Germin-like protein from Triticum: binder swaps at one site

An arginine stands out on this face of the target, a germin-like protein from Triticum. It sits on a strand as a positive charge beside greasy and aromatic neighbours, so a partner has to satisfy both charge and oil. All structures and all effects on binding described here are a model's reasonable guesses, not measurements.

Target sequence: MNGFLYKHPSTILASDLKTLLLNHAVRSSANIVTAAEFPGLNTLGMSMARTDIDPYDVVLPHSHPRASEMMFVPSGSVLAAFFDTTGKLFQKRLREGDVFIFPRGLVHFIMNYGLRLATMFSVLSSQNPSVVGITHAMFAPDSDVVEGWWPE
Starting binder sequence: DDDDDDDLNEVFKKILKVMRAVLAIFSATPGNNKSQKKFAKKLKDLIKSMEKDAKKNGKVSEKELEKYKKKFHKIMKKFVDDQDDDDDELD

The arginine is R93. Around it lie target residues L79, Q91, K92, M111 and Y113, with Y56 and D57 on a nearby loop and F83, L89 and F109 further along. The binder is a small three-helix protein that meets the site mostly through helices 1 and 3. The starting design is the first current lead.

1. I would appreciate it if you could let me know whether the A24Y and T29F swaps, made together in the starting design, tend to improve or spoil binding. A24, on helix 1, has no lasting target contact; T29, in the loop after it, packs against target F83. Prediction: they tend to spoil it, and the lead stays. The model cannot place this mutant reliably, so its new contacts are unreadable. Both side chains become much larger, and crowding is a possible reason.

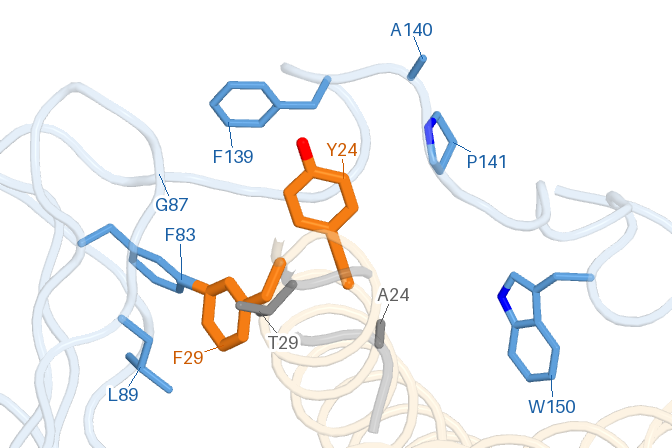
Close-up of A24Y and T29F, with the old side chains gray, the new ones orange and target residues, including F83, L89 and F139, blue. Each close-up shows one of several predicted models, with close polar atoms joined by dashes; the text counts only contacts that most of the models share.

2. Report the expected binding outcome of V22Y plus D81W relative to the current lead. V22, on helix 1, packs on target M111; D81, on helix 3, forms a salt bridge with target R93. Prediction: likely impaired, so the lead is unchanged. The computed pose is too uncertain to show what Y22 and W81 touch. D81W removes a negative charge facing R93, which may contribute, but the two swaps are not separated.

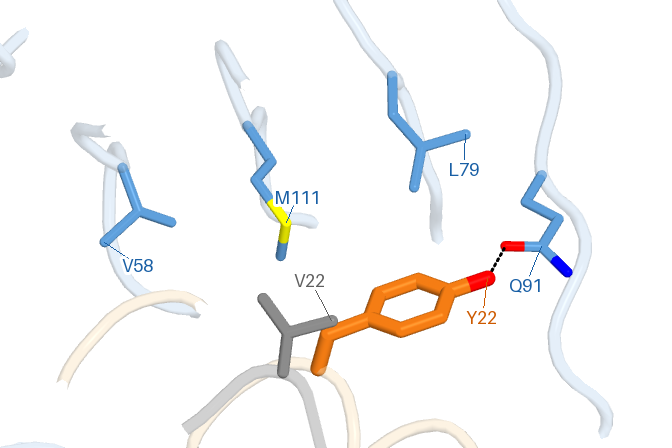
Close-up of V22Y, with target residues V58, L79, Q91 and M111.

3. Does binding survive K17N and M76Q intact? K17, on helix 1, touches nothing steadily on the target; M76, on helix 3, packs on target M111 and Y113. Prediction: yes, and it improves, so this mutant becomes the current lead. Q76 keeps both contacts and N17 still makes none. The pose shifts: T29 now packs on target L89, while F79 gives up Q91. Polar glutamine seems tolerated beside M111 and Y113, though the contacts do not show which swap helps.

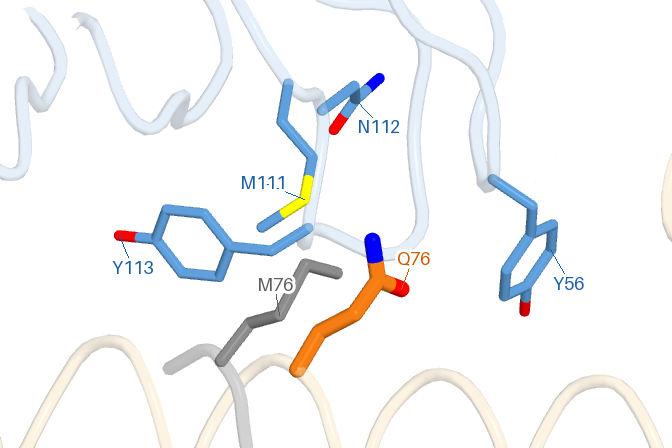
Close-up of M76Q, with target residues Y56, M111, N112 and Y113.

4. Is the K69Q and D84E mutant an improvement over the current lead? Both positions are on helix 3. K69 packs on target Y56; D84 packs on R93, forms a salt bridge with it and hydrogen-bonds to its backbone. Prediction: no, it's a big step backward, and the lead stays. No dependable pose emerges. Glutamate keeps the negative charge, so lost charge at 84 cannot be the explanation; the cause stays open.

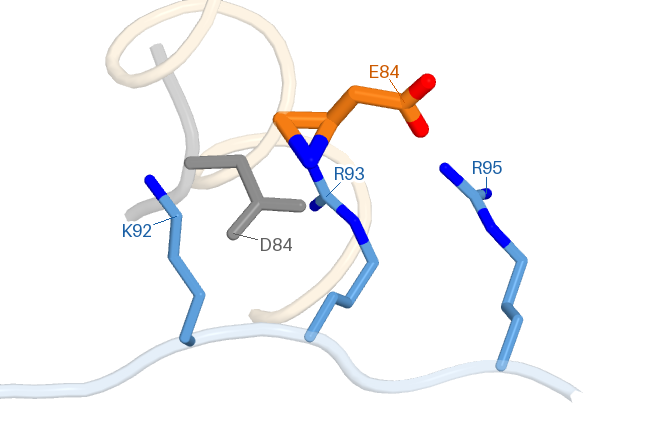
Close-up of D84E, with target residues K92, R93 and R95.

5. Suppose someone swaps in I15M and K55N. Would that be an upgrade? I15, on helix 1, only grazes target Y56, and K55, on helix 2, has no steady target contact. Prediction: no, a severe downgrade, and the lead stays. The mutant's placement is unreliable, and such small roles at the interface do not explain so large a predicted loss.

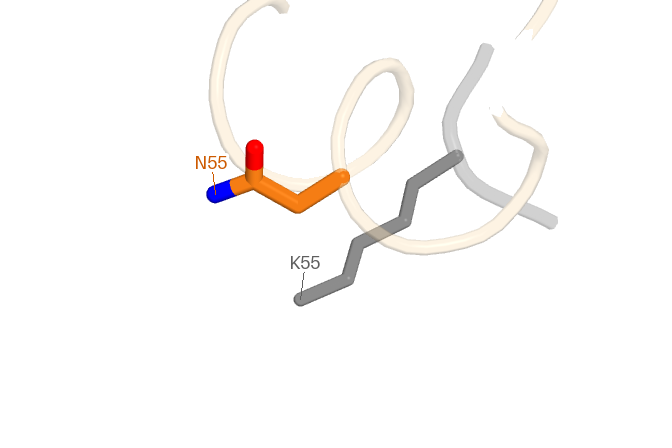
Close-up of K55N, where no target residue is close enough to be drawn.

6. I would appreciate it if you could let me know whether R20Y with Q36E tends to improve or spoil binding. R20, on helix 1, packs on target V146; Q36, on helix 2, lightly touches L89 and Q91. Prediction: it tends to spoil it badly, and the lead stays. The model settles on no trustworthy arrangement, so neither swap can be singled out and the contacts offer no clear reason.

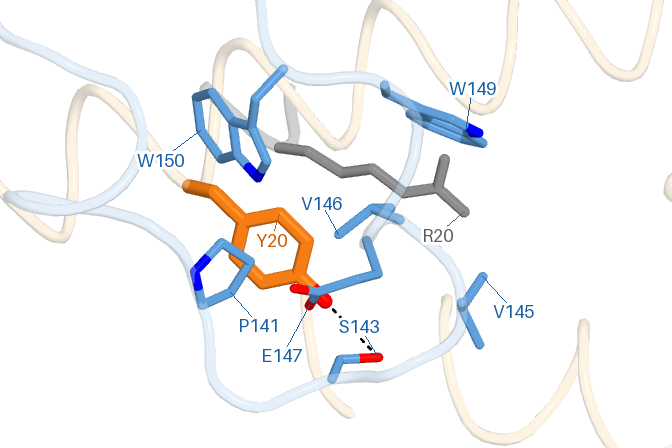
Close-up of R20Y, with target residues including V146, E147, W149 and W150.

7. Report the expected binding outcome of K69A plus V80Y relative to the current lead. On helix 3, K69 packs on target Y56, and V80 sits against L79, R93 and Y113. Prediction: likely impaired, by a wide margin; the lead is kept. The new contacts cannot be read with confidence. Tyrosine is far bulkier than valine and may not fit among three target neighbours, but alanine at 69 also shortens the side chain over Y56.

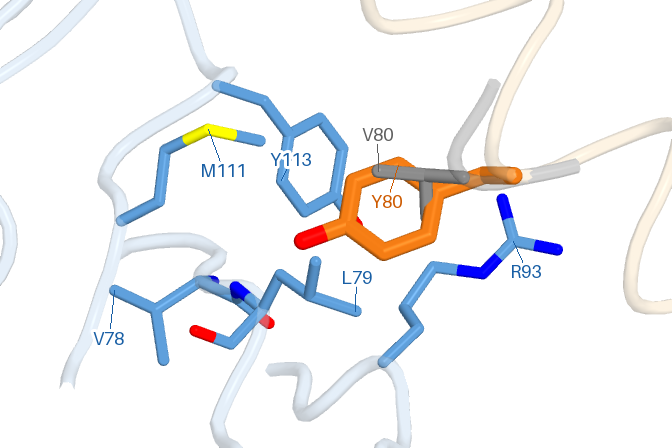
Close-up of V80Y, laid onto the earlier design's pose, with target residues V78, L79, R93, M111 and Y113.

8. Does binding survive K13L and P30H intact? K13, on helix 1, has no steady target contact; P30, in the loop between helices 1 and 2, just brushes target G87. Prediction: no, it weakens greatly, and the lead stays. The modelled complex is not settled enough to interpret, and the modest old contacts do not account for the result.

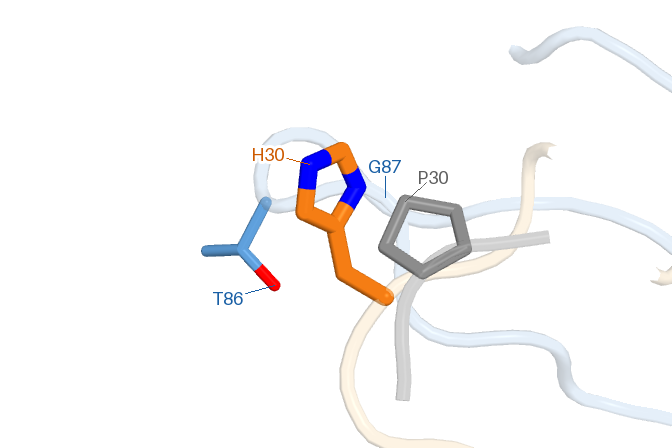
Close-up of P30H, with target residues T86 and G87.

9. Is the F12V and F72M mutant an improvement over the current lead? F12, on helix 1, makes no steady target contact; F72, on helix 3, packs on target Y56. Prediction: no, it's far behind, and the lead holds. The pose is again uncertain. Methionine is greasy but not aromatic, so a weaker partner for Y56 is one possible reason; F12V may matter as well.

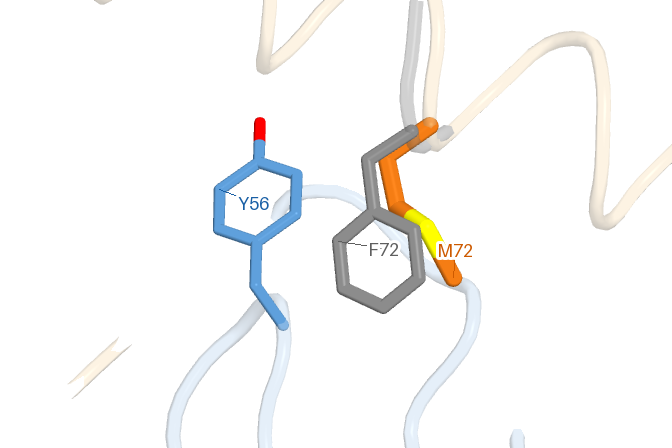
Close-up of F72M, laid onto the earlier design's pose, with target residue Y56.

10. Suppose someone swaps in A24W and Q36L. Would that be an upgrade? In the current lead, A24 on helix 1 packs on target F139, and Q36 on helix 2 skims L89 and Q91. Prediction: no, a steep downgrade, and the lead stays. W24 keeps F139 and adds I134 and W150, and H73 gains G114, while L36 loses its steady contact. More contacts do not bring better predicted binding here; the bulk of tryptophan may cost more than it gives.

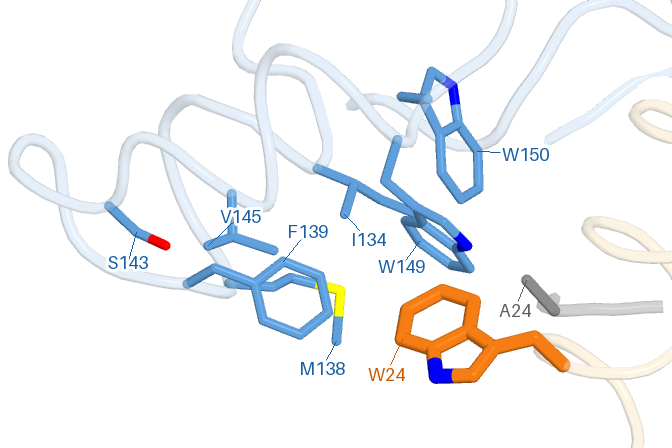
Close-up of A24W, with target residues including I134, F139 and W150.

11. I would appreciate it if you could let me know whether K14G with V80I tends to improve or spoil binding. K14, on helix 1, forms a salt bridge with target D57; V80, on helix 3, packs on L79, R93 and Y113. Prediction: it tends to spoil it heavily, and the lead stays. No reliable pose is available. Glycine has no charge to offer D57, a likely part of the loss, though V80I could share the blame.

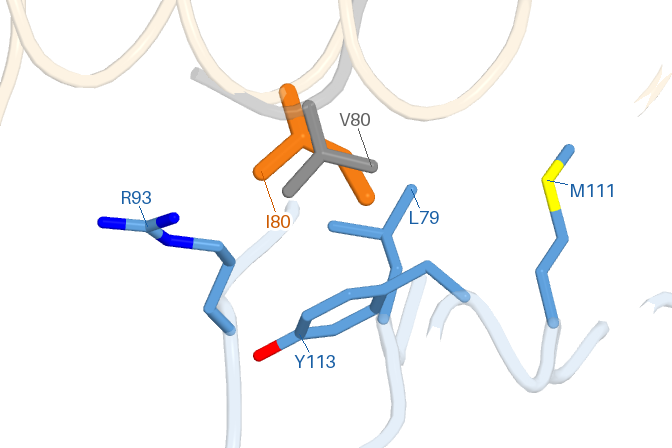
Close-up of V80I, with target residues L79, R93, M111 and Y113.

12. Report the expected binding outcome of T29A plus Q83M relative to the current lead. T29, in the loop, packs on target L89; Q83, on helix 3, packs on and hydrogen-bonds to Q91. Prediction: likely improved, and this mutant becomes the current lead. A29 touches F83 and L89 only lightly. M83 gives up the hydrogen bond but packs on L79, Q91 and K92. Elsewhere K77 gains Y113 and V80 loses L79. Methionine's greasy side chain plausibly suits L79, but the pair is not separated.

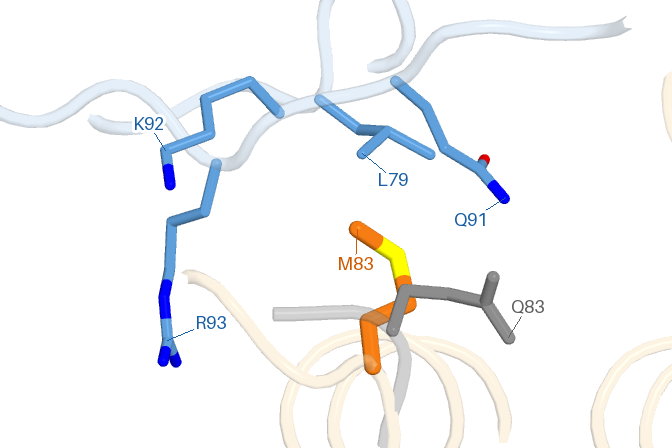
Close-up of Q83M, with target residues L79, Q91, K92 and R93.

13. Does binding survive N17I and L90F intact? N17, on helix 1, and L90, in the tail after helix 3, both lack steady target contacts. Prediction: no, it weakens, and the lead stays. I17 and F90 also touch nothing steadily, so the contacts give no reason for the loss.

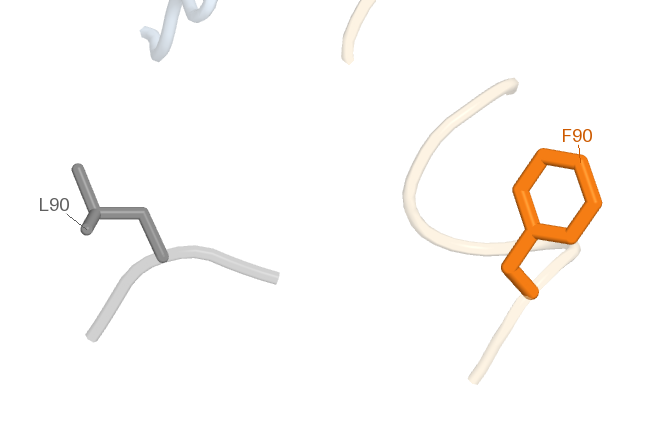
Close-up of L90F, with the old binder laid onto the new pose and no target residue close enough to be drawn.

14. Is the P30K and D84E mutant an improvement over the current lead? P30, in the loop, packs on target G87; D84, on helix 3, has no steady target contact in this lead. Prediction: yes, a large improvement, and it becomes the current lead. E84 packs on R93 and forms a salt bridge with it, while K30 makes a backbone-to-backbone hydrogen bond with G87. The pose shifts: I15 gains Y56, Q36 hydrogen-bonds to Q91 and F39 gains M111. K77 no longer sits near R93's like charge, and D81 loses its salt bridge. Opposite charges at E84 and R93 probably help, but P30K arrives with it.

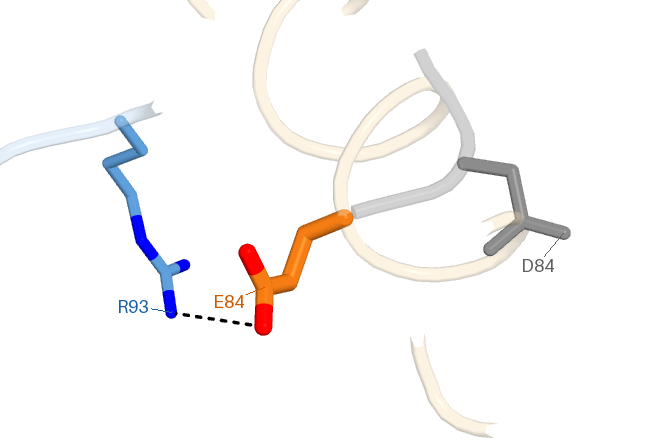
Close-up of D84E, with target residue R93.

15. Suppose someone swaps in Q76T and E84N. Would that be an upgrade? On helix 3, Q76 packs on target M111 and Y113, and E84 packs on R93 and holds its salt bridge. Prediction: no, a downgrade, and the lead stays. T76 keeps both contacts, but N84 has none that last. D81 regains a salt bridge with R93, while I15 loses Y56 and F39 loses M111. Uncharged asparagine cannot replace glutamate's charge, a likely factor, though Q76T is not ruled out.

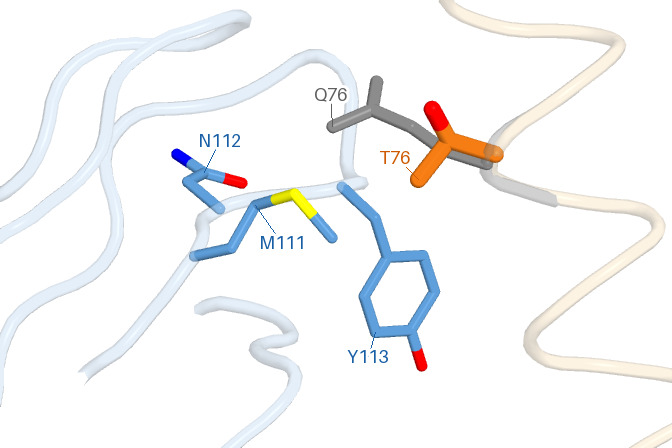
Close-up of Q76T, with target residues M111, N112 and Y113.

The overall best is therefore the mutant from paragraph 14, predicted to bind far better than the start. It carries K17N, T29A, P30K, M76Q, Q83M and D84E.

Final binder sequence: DDDDDDDLNEVFKKILNVMRAVLAIFSAAKGNNKSQKKFAKKLKDLIKSMEKDAKKNGKVSEKELEKYKKKFHKIQKKFVDDMEDDDDELD

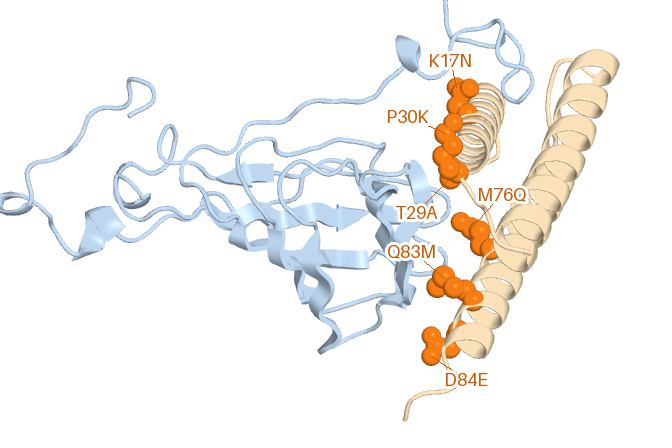
The whole final complex, with the target pale blue, the binder pale orange and the side chains that differ from the start shown as orange spheres.

What does this target want from a binder? The predictions favor an acid facing R93, with E84 in that role in the final design. The same D84E swap fails beside K69Q and succeeds beside P30K in a later lead, so its value depends on context. K14 supplies a positive charge for D57, and its only replacement, glycine, fares badly in a pair.

Y56 is met by I15, K69 and F72. Every swap tried at these positions loses ground, always with a partner, so keeping them is the cautious choice. Near M111 and Y113, position 76 accepts methionine, glutamine or threonine without losing contact, and glutamine is in the best design. At 83, greasy and flexible methionine is favored against L79, Q91 and K92. V22, I25 and F26 cover the greasy patch of M111, P61, F83, F109 and L89; I25 and F26 are never tested by a swap.

The predictions advise against bulk at A24, where tyrosine and tryptophan both lose, and against enlarging V80, where tyrosine and isoleucine both lose. Each of those swaps has a partner, so these are cautions, not proofs. Extra contacts alone are also a poor guide, as A24W shows.